Designing a minibinder against a Hahellaceae eCIS core domain

One arginine stands out on this target, an eCIS core domain-containing protein from Hahellaceae. It hydrogen-bonds to the backbone of a loop in the starting design, a 67-residue helical minibinder, beside a surface rich in aromatic side chains. All structures and binding changes here are computed, not measured.

The target: MVYSLDARRHCTPVQASFLGGPMTVRLLRPGRPLPEEVKTTLAPYIAEIDLQRARTHIGIPWYVYGKPCAFTFGHHIYFAPGRYDPESPNGIALIAHELKHVQQFREDGRAGMSANYLYQYAKGRMRRKGHYAAYLDIAYEEAARSLQARVAADLIS

The starting binder: EDLAAILAAFLRFLRSDDEDLPAMAFNPSFYVLAKLFDNPDDPEALRRIRREAREHLRRFEEYERRR

The predicted pose of the binder on its target:
Amino acid sequence: MVYSLDARRHCTPVQASFLGGPMTVRLLRPGRPLPEEVKTTLAPYIAEIDLQRARTHIGIPWYVYGKPCAFTFGHHIYFAPGRYDPESPNGIALIAHELKHVQQFREDGRAGMSANYLYQYAKGRMRRKGHYAAYLDIAYEEAARSLQARVAADLIS
Amino acid sequence: EDLAAILAAFLRFLRSDDEDLPAMAFNPSFYVLAKLFDNPDDPEALRRIRREAREHLRRFEEYERRR
Repeated sequence: MVYSLDARRHCTPVQASFLGGPMTVRLLRPGRPLPEEVKTTLAPYIAEIDLQRARTHIGIPWYVYGKPCAFTFGHHIYFAPGRYDPESPNGIALIAHELKHVQQFREDGRAGMSANYLYQYAKGRMRRKGHYAAYLDIAYEEAARSLQARVAADLIS
Repeated sequence: EDLAAILAAFLRFLRSDDEDLPAMAFNPSFYVLAKLFDNPDDPEALRRIRREAREHLRRFEEYERRR
């Protein structure tokens, strides 16, 4: 979804960008399909339709706050520079995390997942959790982290 | 207040068929919400948050017209 919070490597937040300029970046960006080796590796974990639909991009969109390691919306996955690594176990596990969000967007719809995500975040904050605690307790993020951990463990063993 | 109107506009964008507008509305909405929880009962923080949200809405509307 919005972030992948990798405790081993943080994408440090940067002060708000002075992106006052117009959008000069390409507005229609098709992205790249997942490599076939990645699709084969992740086939036991992720539905084929999501593996085939997913489109990867390098660079976090200008409107995304927080400078996350990765950002997913719909079937598009955006990686911070240096964070797309389809050849390492941990890199593939991060891809699986974001693919879980692709599945969640497909199942709940873009508007439905967005609304429910914000609702769960607000609920956690209303129960006096800090930002990260509320973020981690969002069911979508918990499911994605669980898959990421499983994939990483399987590939390393 | 006008934050409610801004959030209603963001919800309209969430339902758009465009590839980017829903994401453009979702991510800043998350951060506006986070900032509101981080700064309860602080009138100056609330004014700053409103100003930032209006600027995002202006940029989204400009993008919508230019696409």

That arginine is target Arg110. Just past the loop, the binder's second helix runs along target Phe73, Leu118 and Tyr121. Each variant changes the binder and is compared with the incumbent, the best design so far.

1. What does Tyr63Leu do in the binder's third helix? The tyrosine rests against target Met23 and Leu27. Predicted binding is weaker. Leucine only grazes target Leu27, and probably lacks the reach to cover this nonpolar patch.

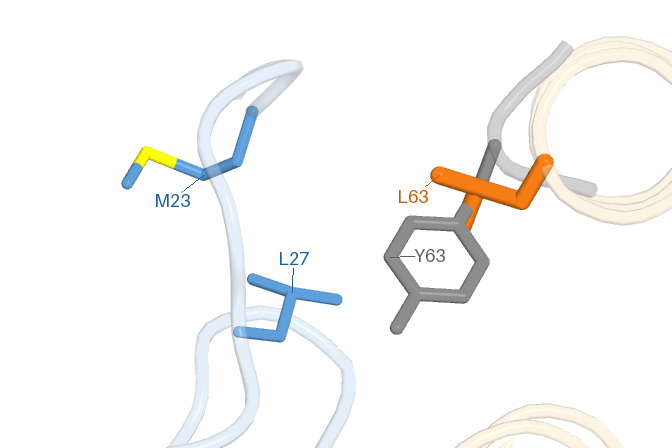
Tyr63Leu near target Met23 and Leu27, with the old side chain gray, the new one orange and target residues blue. Each close-up shows one of several predicted models, with close polar atoms joined by dashes; the text goes by what most predictions agree on, which may be fewer bonds.

2. How do Asn27Leu and Phe30Trp fare in the second helix? Asn27 touches target Val64 and Phe71 and hydrogen-bonds to the backbone of target Tyr65, while Phe30 sits among target Tyr3, Tyr117, Leu118, Tyr121 and His131. The pair is predicted to destabilize the complex greatly. No reliable pose emerges, and the two changes cannot be judged separately.

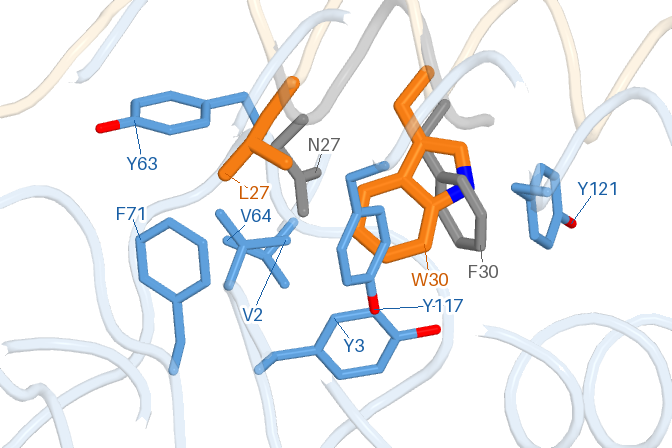
Asn27Leu and Phe30Trp, with target residues including Val64, Phe71, Tyr117 and Tyr121.

3. What about Glu19Asp with Ala23Thr? Glu19, in the loop, brushes target His76 and Arg110; Ala23 nestles against target Tyr63, Phe71 and Phe73. Predicted binding weakens, and the binder's placement becomes uncertain. Threonine may crowd those rings, or the shorter acid may be responsible.

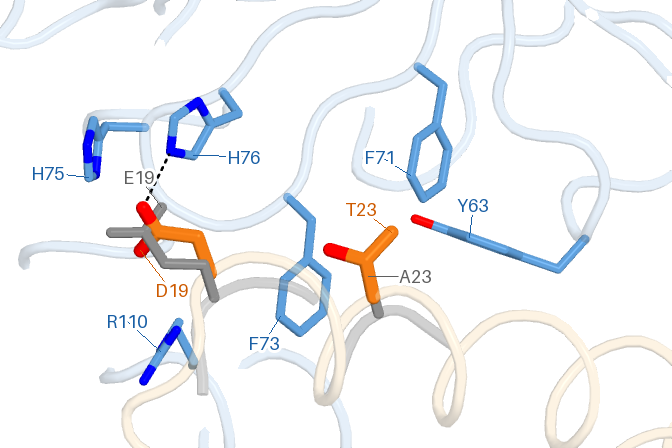
Glu19Asp and Ala23Thr near target Tyr63, Phe71, Phe73, His76 and Arg110.

4. How does Ala34Val affect the second helix? The alanine touches target Tyr121. This change is predicted to stabilize the complex, and the variant becomes the incumbent. Valine keeps that contact and reaches target His131, likely filling space that alanine leaves open.

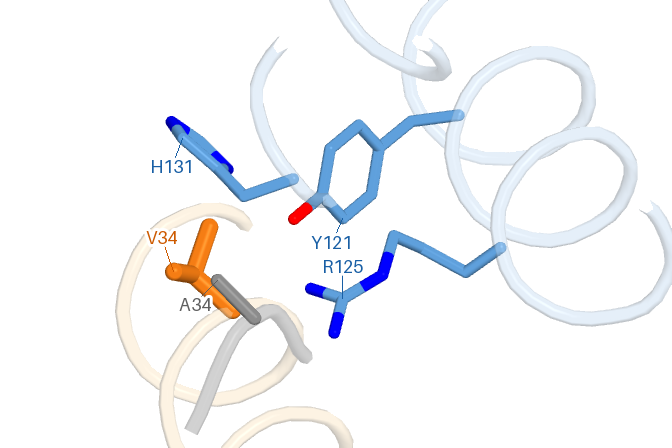
Ala34Val beside target Tyr121, Arg125 and His131.

5. What happens next door with Leu33Phe? The leucine lies against target Leu118 and Tyr121. Here predicted binding is weaker. Phenylalanine adds target Ala122 and binder Phe30 picks up target His131, but binder Asn27 loses target Phe71. The larger ring may nudge the helix out of its seat.

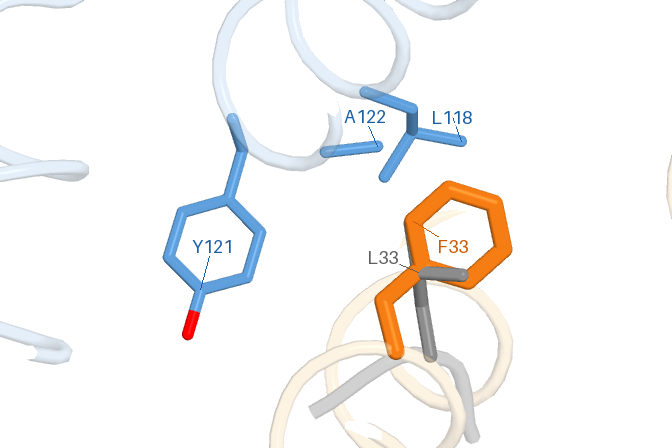
Leu33Phe against target Leu118, Tyr121 and Ala122.

6. And if Leu33Phe comes with Tyr63Trp? Leu33 again starts against target Leu118 and Tyr121, and binder Tyr63 against target Leu27. Predicted binding is much weaker, with no dependable pose. Since Leu33Phe alone costs less, the tryptophan seems to add to the loss, perhaps through a poorly fitting shape.

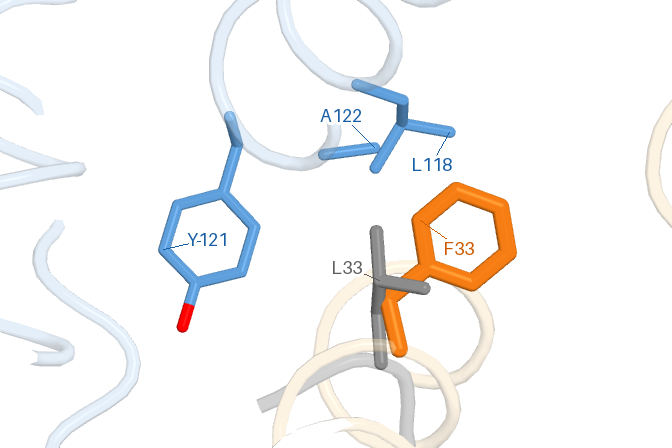
Leu33Phe, one of this variant's changes, with target Leu118, Tyr121 and Ala122.

7. How does the small, polar replacement Tyr63Asn do? The incumbent's tyrosine contacts target Leu27. The change is predicted to destabilize the complex severely, and the binder cannot be placed with confidence. With leucine, tryptophan and asparagine all in losing variants, tyrosine's particular size and shape appear to matter.

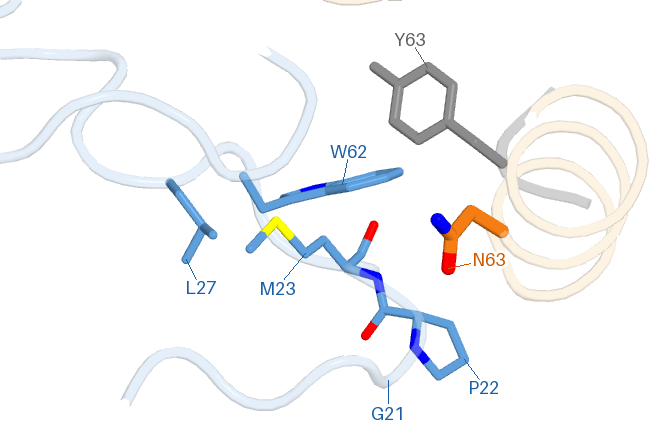
Tyr63Asn near target Met23, Leu27 and Trp62.

8. What follows from Pro22Leu at the start of the second helix? The proline leans on target Phe73. Predicted binding becomes far weaker. Leucine keeps that contact and binder Glu19 now touches target Arg110, but the backbone hydrogen bonds from binder Ser16 and Asp18 to Arg110 vanish, as does Glu19's bond to target His76. Proline's rigidity probably holds the preceding loop in position.

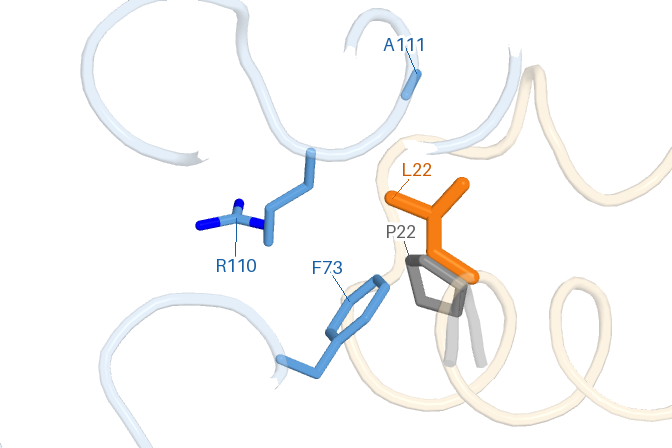
Pro22Leu with target Phe73, Arg110 and Ala111.

9. Does Ser29Ala make a difference? The serine only skims target Leu118. Predicted binding is stronger, and this variant takes over as incumbent. Alanine's contact is just as faint, so the interface offers no explanation, though alanine generally favors a helix more than serine does.

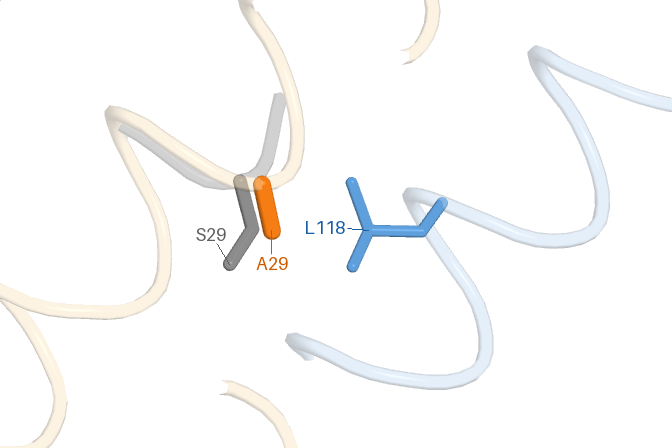
Ser29Ala next to target Leu118.

10. What do Phe30Tyr and Arg58Asp do together? Phe30 contacts target Tyr3, Tyr117, Leu118 and Tyr121; Arg58, in the third helix, has no lasting target contact. The pair is predicted to stabilize the complex, and both changes carry forward. Tyrosine keeps the same neighbors, and Asp58 also stays clear of the target. Binder Pro22 gains target Arg110, while binder Phe37 loses a backbone hydrogen bond to target Arg125. Neither change can be credited alone.

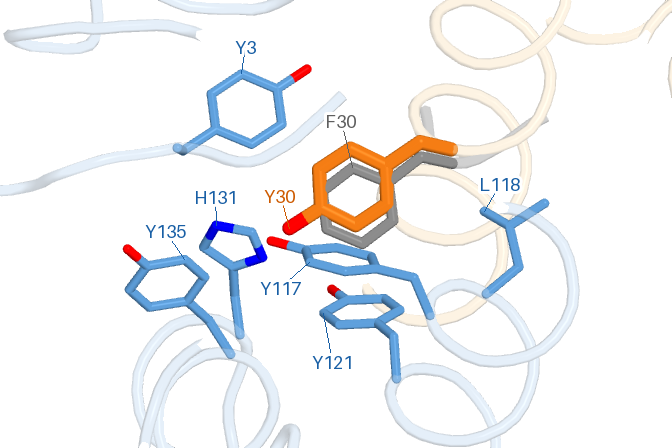
Phe30Tyr among target residues including Tyr3, Tyr117, Leu118 and Tyr121.

11. How about Phe37Glu with Arg59Lys? Phe37 covers target Ala122, Arg125 and Met126, and Arg59 lies along target Met23 and Trp62. The variant has far weaker predicted binding and no trustworthy pose. Replacing a ring with a charge on a largely nonpolar patch is a plausible cause, although the lysine may contribute.

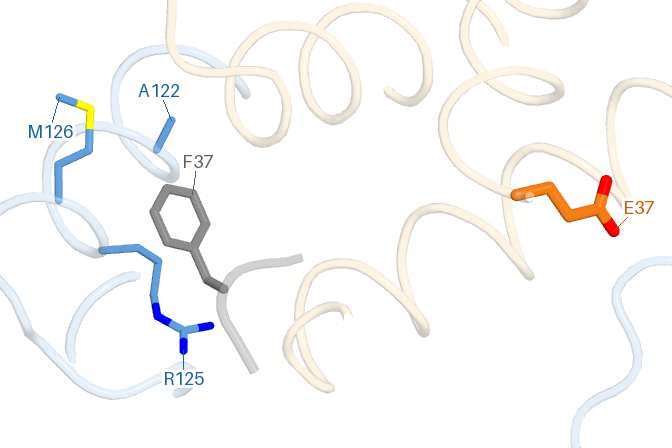
Phe37Glu, laid onto the earlier design's pose, with target Ala122, Arg125 and Met126.

12. What comes of Pro22Ile with Tyr31Phe? Pro22 touches target Phe73 and Arg110, and Tyr31 touches target Tyr65. Together they are predicted to destabilize the complex sharply. Ile22 retains only Phe73, while Phe31 stays on Tyr65. Binder Met24 gains target Trp62 and binder Asn27 bonds to the Tyr65 backbone, but the loop's hydrogen bonds to target Arg110 and His76 disappear. That echoes Pro22Leu and suggests the missing proline matters, though Tyr31Phe is untested alone.

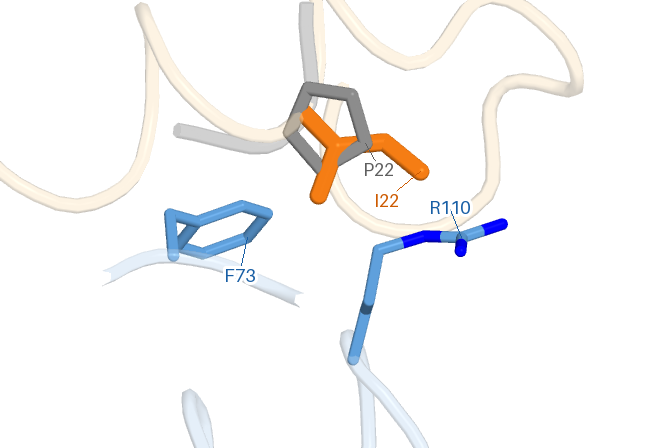
Pro22Ile beside target Phe73 and Arg110.

13. What does Asn27Leu do by itself? In the incumbent, Asn27 hydrogen-bonds to target Tyr3 and touches target Tyr63 and Val64. Predicted binding is much weaker. Leucine gives up that bond but contacts all of these residues plus target Phe71, and binder Tyr31 gains hydrogen bonds to target Tyr3 and the Tyr65 backbone. The contacts hardly explain so large a loss, but this change could account for the second variant's result.

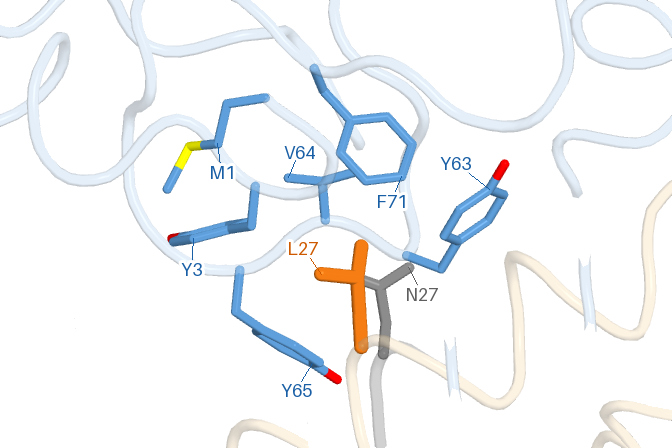
Asn27Leu among target residues including Tyr3, Tyr63, Val64 and Phe71.

14. What happens when Asp20Glu lengthens a loop side chain? The aspartate rests on target Leu27. Predicted binding is essentially unchanged, so the incumbent stays. Glutamate adds target Leu28 and a hydrogen bond to target Tyr63, and binder Phe37 regains its bond to target Arg125. Binder Asn27 and Tyr30 lose their links to target Tyr3, perhaps offsetting those gains.

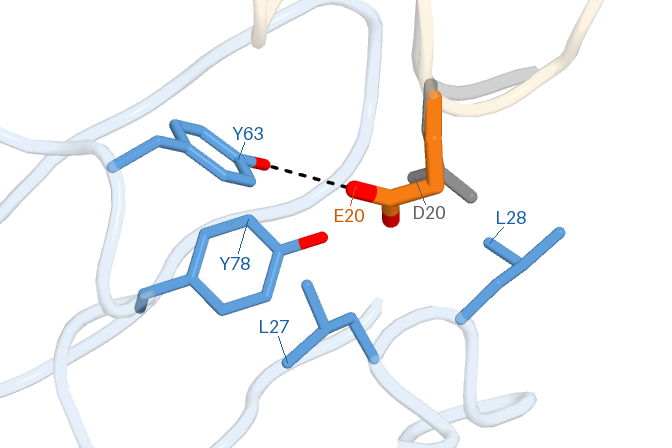
Asp20Glu near target Leu27, Leu28, Tyr63 and Tyr78.

15. Does Phe60Leu matter? This third-helix phenylalanine makes no persistent contact with the target. Predicted binding strengthens, giving a new incumbent. Leucine makes no steady contact either, so the effect is probably indirect, perhaps through the binder's own packing. Binder Phe37 recovers its backbone bond to target Arg125, while binder Phe26 loses target Met1 and Asn27 loses its bond to target Tyr3.

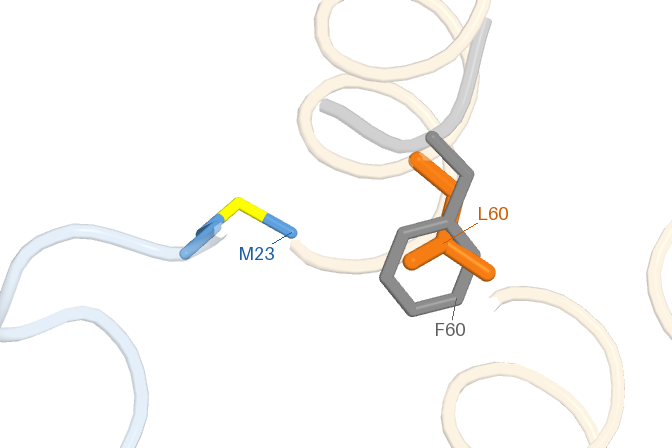
Phe60Leu with target Met23.

16. How does Asp20Glu fare on this incumbent? Asp20 now only brushes target Leu27. Predicted binding again holds about level, and the change is not kept. Glutamate forms a salt bridge with target Arg26, which may be too exposed to water to add much.

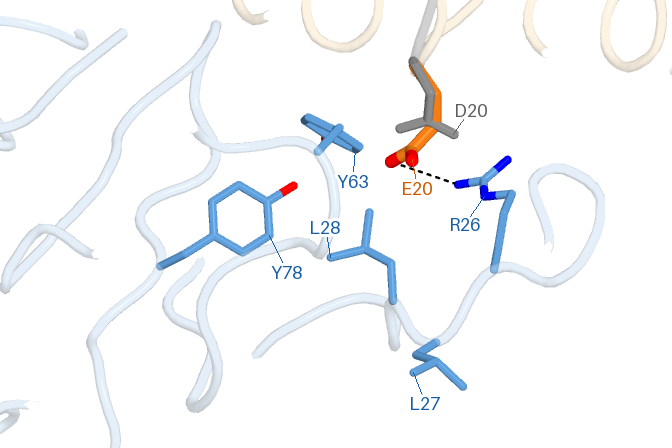
Asp20Glu near target Arg26, Leu27, Leu28 and Tyr63.

The best design overall is the fifteenth variant, carrying Ser29Ala, Phe30Tyr, Ala34Val, Arg58Asp and Phe60Leu. Its interface is confidently modelled, and its predicted binding is far stronger than the starting design's.

Its sequence: EDLAAILAAFLRFLRSDDEDLPAMAFNPAYYVLVKLFDNPDDPEALRRIRREAREHLDRLEEYERRR

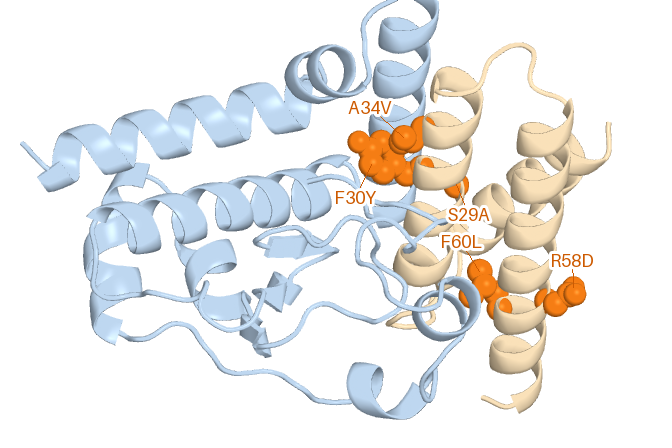
The final complex, with the target pale blue, the binder pale orange and the changed side chains as orange spheres.

For this target, the predictions favor a binder loop whose backbone meets target Arg110 at positions 16, 18 and 19, followed by proline at 22. The second helix carries most of the interface. It presents small Ala23 and aromatic Phe26 to target Phe73, asparagine at 27 to target Val64, and tyrosine at 30 to target Tyr117, Leu118 and Tyr121. Medium-sized nonpolar side chains suit 33 (leucine) and 34 (valine), while Phe37 and Asp38 meet target Arg125. Elsewhere on the binder, alanine is favored at 29, leucine at 60 and tyrosine at 63.

The predictions argue against replacing binder Pro22 or Tyr63, against leucine at 27 or phenylalanine at 33, and more tentatively against a charge at 37. Extra contacts alone are a poor guide, since several variants gain them without stronger predicted binding.